The target is a cyanobacterial (Cyanophyceae) protein containing a glycosyl transferase family 28 C-terminal domain, and the sequence used may cover only one domain.

Target sequence: MITVTLGTIPFAFNRAIDWLERLLSAGVISESVFVQHGTTDVSILAKYSFVTTTPIVETSFLMKTIGESRLIVSHAGQGLTRGLAAQGACFILVPRLSRYNEHIDDHQLWFARGVEKLGITHCTSLDNFEQAVKCPPPSFKGQIFDEPRLAEHLMQIYPR

Starting minibinder, 69 residues: GRFRSDFRLFREPIGLVYLPPRVVRAFQRRGLTPEDIARMVRRDLRRQGFDQVYVEYEDGEISVLARRN

Predicted starting complex, target first:
């Protein structure tokens, strides 16, 4: 099973759904797909009986589904990427881009580029996306966010 | 904070830090919204020399990407 997760921010990520549909129509993907899509229109996927779509799920359900998946295609959300890496998932990132109105800025792109040095794969073109789905990267396990020492520091300097 | 002893950046050129839900809720009980917490974090990290700070709030936690030129 492949899981596709776009996050829950109020920006459409049509490009990711269009890319997924192209690989489905080309037969590159021929297994069960679970799509968590937030506010993004997924009606183009309705013709594929092995594709299940849901706008929002509880985080525990999403993490269980991720554990049952051979590949995760995820937007480059910082929190979800932290969870994927902590779980040791096989995943690729598709960063949202501001020029397509997929987010207010390009911080997902900067995040994806920053974690690339750790061995985390991201895709910014359909060709790269297709190749990464055909030949997925190895699973990545790691703590990519610092433990919450900043949390302890802020609690000390802002006591009330 | 004038210190960076409680904050460790081990991945250059970026710093990745998160505030777990329990910490976020503690600030919210003090009347801070997620945006208030984000402004507080940005101010502290910029004072420490991080030029670009991106804060996400999702699933009750705050994650932070900090970059230095």
């Amino acid at each position: 099973m492949i899981t596709v997760t776009l996050g829950t921010i109020p920006f459409a990520f049509n490009r990711a759904i269009d890319w997924l549909e192209r690989l489905l129509s080309a037969g590159v993907i021929s297994e069960s797909v679970f799509v968590q899509h937030g506010t993004t229109d997924v009606s183009i996927l309705a013709k594929y009986s092995f594709v299940t779509t849901t706008p929002i799920v509880e985080t525990s359900f999403l993490m269980k589904t991720i554990g049952e998946s051979r590949l995760i295609v995820s937007h480059a959300g910082q929190g979800l990427t932290r969870g994927l890496a902590a779980q040791g998932a096989c995943f690729i990132l598709v960063p949202r881009l501001s020029r397509y109105n997929e987010h207010i800025d390009d911080h997902q792109l900067w995040f994806a580029r920053g974690v690339e040095k750790l061995g985390i794969t991201h895709c910014t073109s359909l060709d790269n996306f297709e190749q990464a789905v055909k030949c997925p990267p190895p699973s990545f396990k790691g703590q990519i966010f610092d433990e919450p020492r900043l949390a302890e520091h802020l609690m000390q300097i802002y006591p009330r | 904070g004038r210190f960076r002893s409680d904050f460790r950046l081990f991945r250059e050129p970026i710093g990745l830090v998160y505030l777990p839900p329990r910490v976020v809720r503690a600030f919210q009980r003090r009347g801070l919204t997620p945006e208030d917490i984000a402004r507080m974090v940005r101010r502290d990290l910029r004072r420490q020399g991080f030029d670009q700070v991106y804060v996400e709030y999702e699933d009750g936690e705050i994650s932070v990407l900090a970059r230095r030129n």

The site spans target helices bearing Q78, R82, H107, W110 and F111, the loop from I144 to E147, and the helix that follows it. All structures and binding outcomes here are computed, and none has been measured. Each design mutates the incumbent, the best binder so far. Residues below belong to the binder unless identified as the target's.

## Design 1

R8L with L19Y leaves predicted binding essentially unchanged. Position 8 has no stable target contact in either form, while position 19 trades target A151 and L154 for target P148. The starting design remains the incumbent.

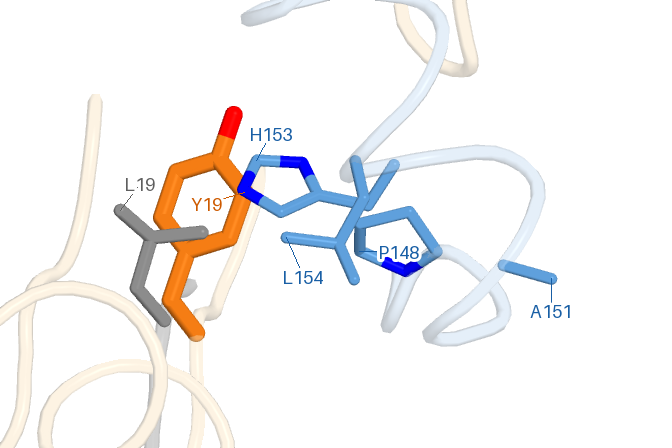
L19Y near target P148, A151 and L154, with the old side chain gray, the new one orange and target residues blue. Throughout, dashed lines are the polar contacts of just the one model drawn; the description keeps to bonds found in a majority of the models.

## Design 2

V64I with L65P gives a large predicted loss. V64 only grazes the target, whereas L65 lies against target W110 and F111. The mutant cannot be placed reliably, but proline lacks a backbone NH and may disrupt the binder's third strand.

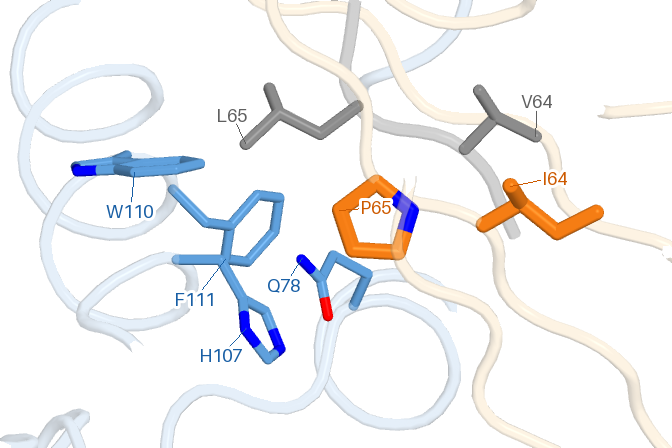
L65P and V64I near target Q78, W110 and F111.

## Design 3

Computed binding goes down with D6M, E12W and Y18D. In the incumbent, D6 touches target R149 and H153, E12 has no regular partner, and Y18 rests on target R82 and F145. Losing that ring may matter, although the new arrangement is too uncertain to tell.

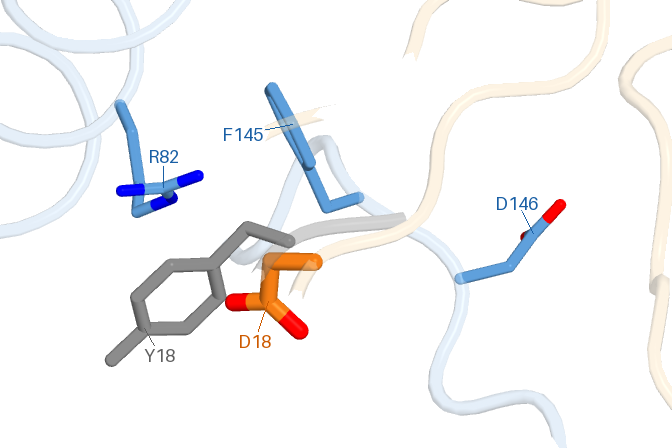
Y18D beside target R82, F145 and D146.

## Design 4

The pair E56A and E61R is predicted to destabilize the complex. E56 hydrogen-bonds to target H107 and the target Q78 backbone, and E61 forms a salt bridge with target R82. No dependable pose emerges, but alanine cannot make those side-chain hydrogen bonds, and arginine plausibly repels target R82.

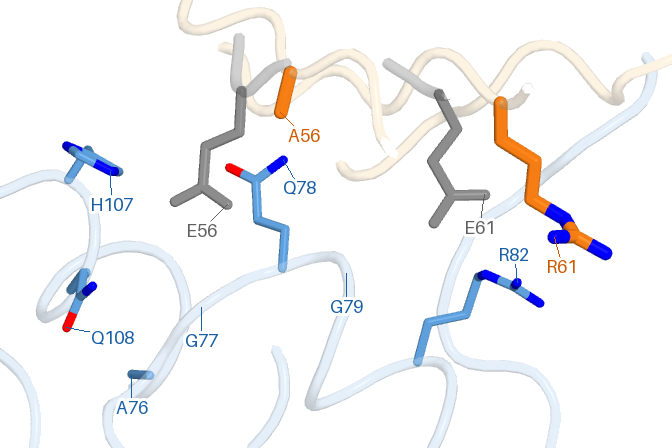
E56A and E61R near target Q78, R82 and H107.

## Design 5

V23A, M40L and V41A make little difference to computed binding. Among these helical residues, A23 loosens its contact with target A151, L40 still meets target Y158, and position 41 remains marginal. This face appears to tolerate modest hydrophobic changes.

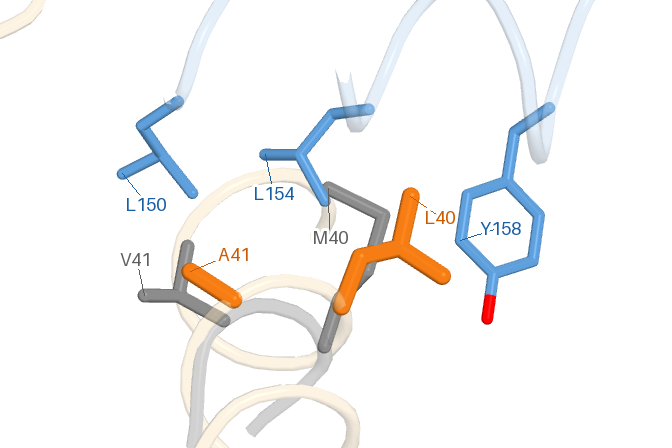
M40L and V41A facing target L150, L154 and Y158.

## Design 6

With F27H and R30K, predicted binding holds level. Position 27 keeps target M155 but loses target L154 and Y158, and position 30 gives up its hydrogen bonds to the target's C-terminal backbone. These first-helix contacts seem dispensable.

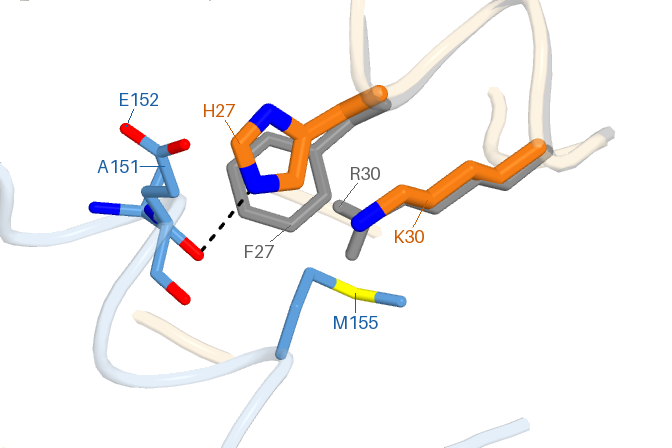
R30K and F27H near target A151, E152 and M155, with the old binder overlaid on the new pose.

## Design 7

F10L with D59F produces a predicted gain. Loop position 10 moves from target D146 to target G114 and L118. In another loop, D59 hydrogen-bonds to target T59, whereas F59 covers a largely nonpolar patch of target T59, L62, M63, G79 and L80. Either change could be responsible, and both enter the incumbent.

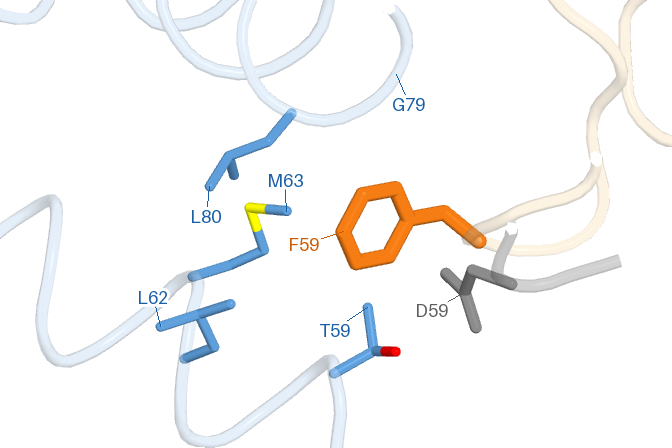
D59F among target T59, L62, M63, G79 and L80.

## Design 8

Predicted binding is stronger with D6H and L65F. H6 stays against target R149 without the former salt bridge. L65 touches target H107 and F111, while F65 reaches target Q78, W110 and F111. A ring plausibly suits this aromatic surface, though its effect is not isolated. Both mutations are carried forward.

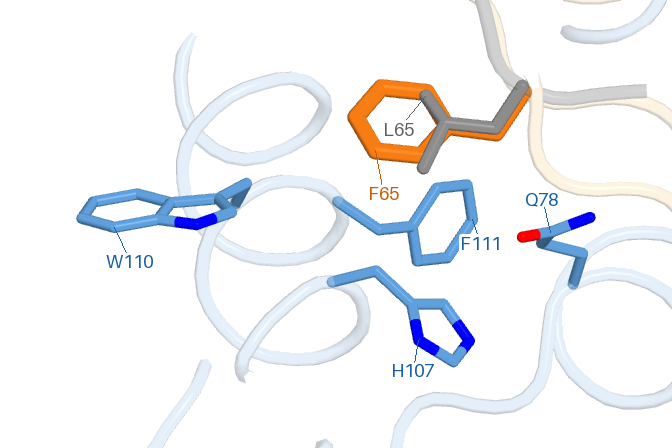
L65F beside target Q78, H107, W110 and F111.

## Design 9

L16Q with F65L weakens predicted binding. Q16 hydrogen-bonds to target Q78 but loses packing with target F111 and I144, as well as the backbone bond to target D146. L65 lacks the ring's contact with target W110, and the binder shifts. A polar amide at position 16 probably fits its hydrophobic surroundings poorly.

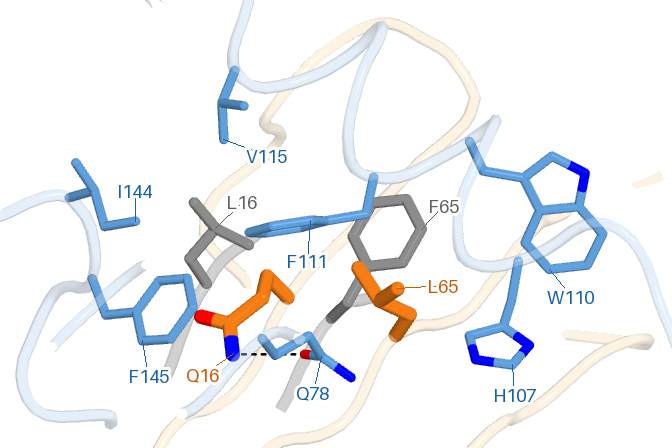
L16Q and F65L near target Q78, W110, F111, I144 and F145.

## Design 10

Computed binding goes down sharply with V55S and E61S. Position 55 hardly meets the target in either form, but S61 loses the salt bridge to target R82. The binder repositions, taking L16 away from target F111 and I144. Both the missing charge and the loss of a strand-favoring valine may contribute.

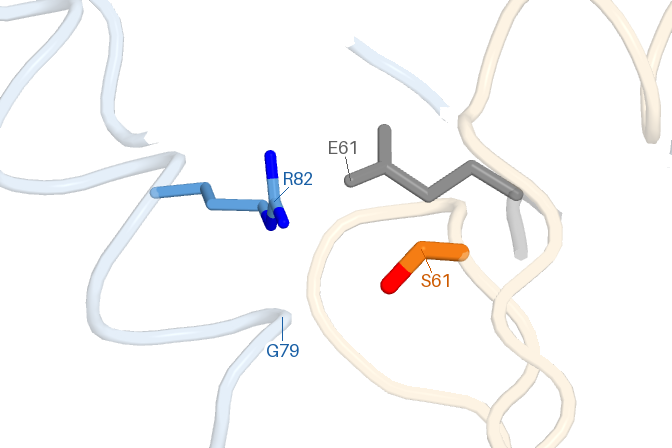
E61S beside target G79 and R82.

## Design 11

V23L, Y54H and S63Y are predicted to destabilize the complex greatly. L23 keeps target A151, H54 hydrogen-bonds to target D105 and H107, and Y63 extends to target R82. Positions 54 and 63 both lose their backbone hydrogen bonds to target Q78, suggesting that the bulky Y63 or the altered ring at 54 unseats these strands.

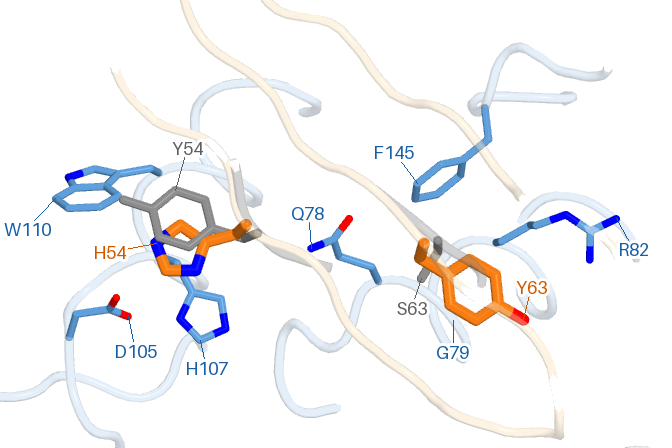
S63Y and Y54H near target Q78, R82, D105 and H107.

## Design 12

With F7L, S63T and V64A, computed binding goes up, and this design becomes the incumbent. Positions 7 and 64 make little or no target contact before or after. T63 keeps its backbone bond to target Q78 and its contact with target F145, while its side-chain hydrogen bond moves from target G79 to target Q78. Threonine may help by pairing a small hydroxyl side chain with a preference for strands, but the other mutations could contribute.

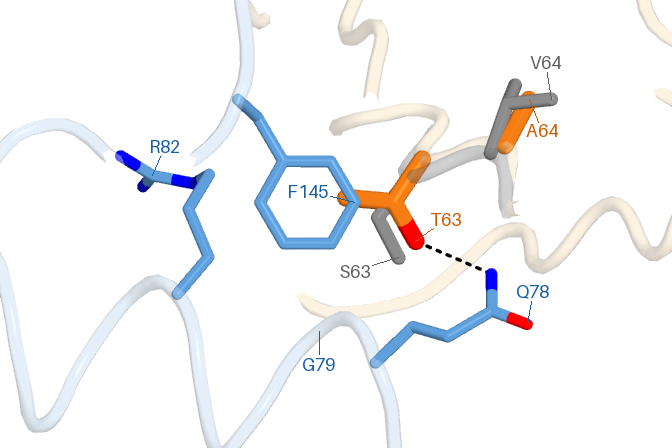
S63T and V64A near target Q78, G79 and F145.

## Design 13

I14E with Y54F yields neither a predicted gain nor a loss. E14 exchanges packing against target G114 for a salt bridge with target K117. F54 retains the tyrosine's contacts with target Q78, H107 and W110, so the hydroxyl appears unnecessary. The incumbent stands.

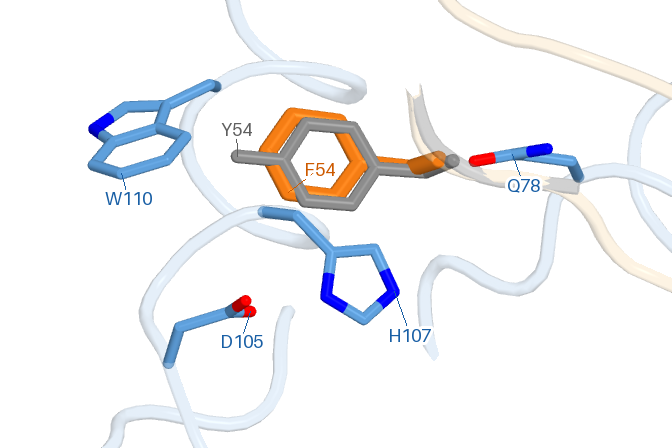
Y54F beside target Q78, H107 and W110.

## Design 14

Predicted binding is about the same with Y54F and F59N, and neither is adopted. F54 again preserves its contacts, while N59 leaves the nonpolar patch and hydrogen-bonds to target T59. The broad packing of F59 may therefore matter less than its extent suggests.

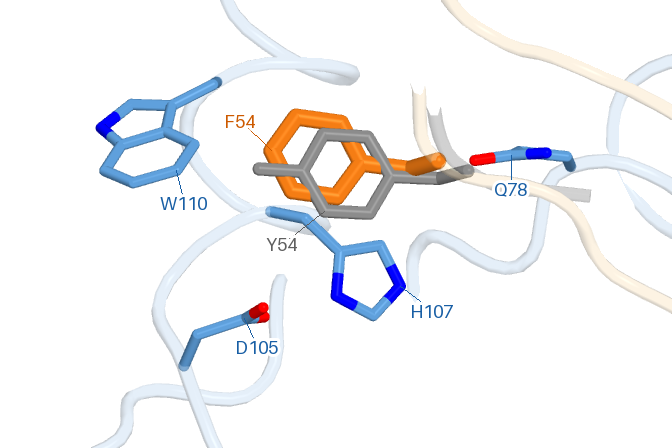
Y54F near target Q78, D105, H107 and W110.

## Design 15

R43W, Q52F and F65I make predicted binding much weaker. W43 loses the hydrogen bond to target Y158, F52 gains packing with target D105, H107 and W110, and I65 stays on the aromatic surface. Elsewhere, L16 loses target I144 and its backbone bond to target D146. The added packing may come at the expense of the first strand's fit.

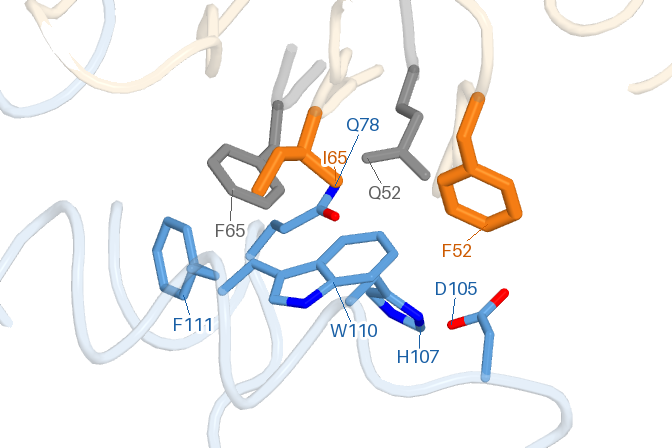
F65I and Q52F near target D105, H107, W110 and F111.

## Design 16

Y18E, R22Y and D44Q bring a large predicted loss. E18 gains a salt bridge with target R82 but loses packing against target D146 and E147 and its backbone bond to the former. Y22 forfeits the salt bridge to target E147, while Q44 adds a hydrogen bond to target H153. The new polar contacts apparently cannot replace those with the target loop.

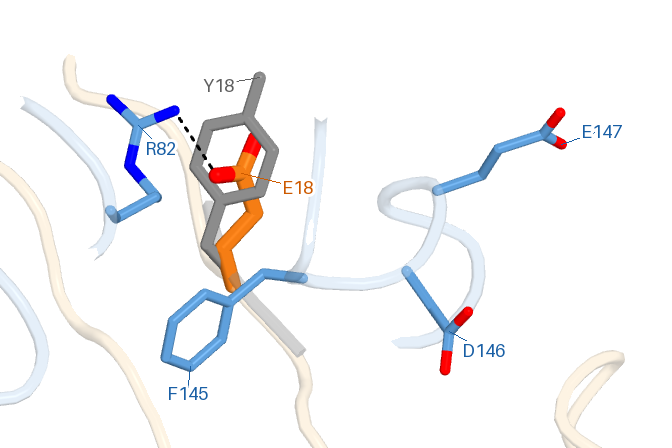
Y18E beside target R82, F145, D146 and E147.

## Design 17

Computed binding falls with F3Y and L16I. Y3 gains a contact with target G142. I16 keeps target F145 and the backbone bond to target D146 but no longer reaches target F111 or I144. Isoleucine branches closer to the backbone than leucine and may fill this space less well.

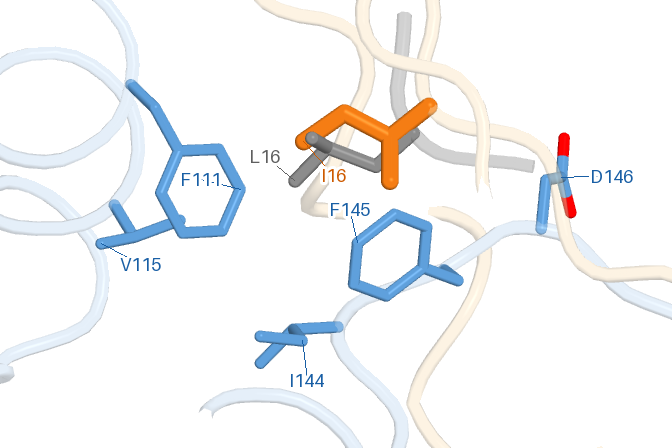
L16I among target F111, I144, F145 and D146.

## Design 18

L16I with Y54F is predicted to destabilize the complex strongly. F54 keeps its contacts, whereas I16 loses target F111 and I144 and, this time, the backbone bond to target D146. Because Y54F is tolerated in other pairings, L16I is the likelier cause, although the two may interact.

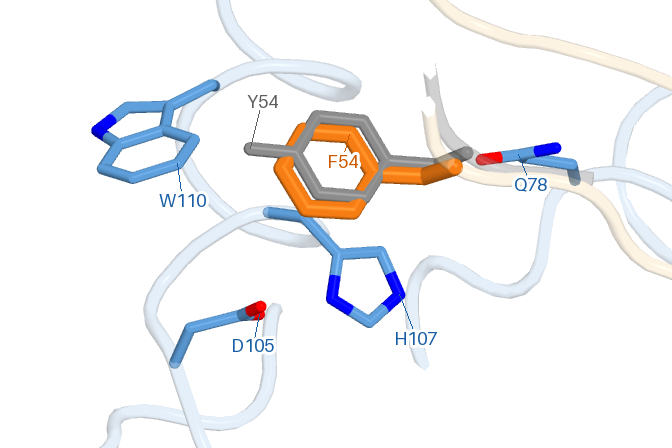
Y54F alongside target Q78, D105, H107 and W110.

## Final design and target preferences

Design 12 is the best overall, with far stronger predicted binding than the start. It carries D6H, F7L, F10L, D59F, S63T, V64A and L65F.

Final sequence: GRFRSHLRLLREPIGLVYLPPRVVRAFQRRGLTPEDIARMVRRDLRRQGFDQVYVEYEFGEITAFARRN

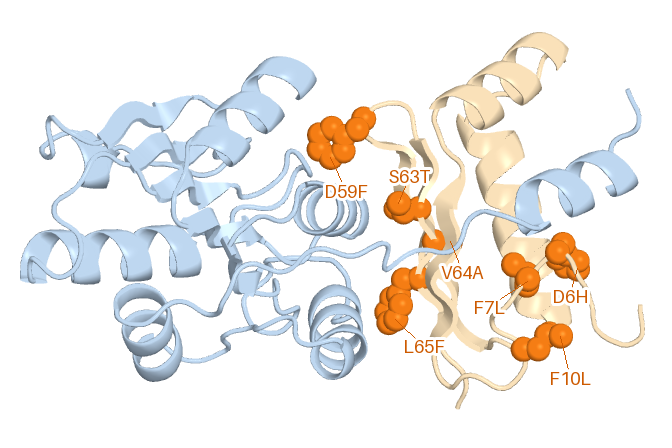
The final complex, with the target pale blue, the binder pale orange and side chains that differ from the start as orange spheres.

Because mutations are tested in groups, preferences at single positions are inferences. The predictions favor a first strand that pairs with the backbone of target D146, with leucine at 16 against target F111, I144 and F145, and tyrosine at 18 across target R82 and the adjacent loop. On the other strands, they favor tyrosine or phenylalanine at 54, glutamate at 56 and threonine at 63 around target Q78, glutamate at 61 opposite target R82, and phenylalanine at 65 against target W110 and F111. R22 and R43 may add useful polar contacts, while positions 14, 27, 30, 40 and 59 appear more permissive.

The predictions disfavor glutamine or isoleucine at 16, an acid at 18, loss of the acid at 61, a bulky ring at 63 and proline at 65. They generally favor preserving the strands' fit around target Q78 and D146 over adding contacts elsewhere.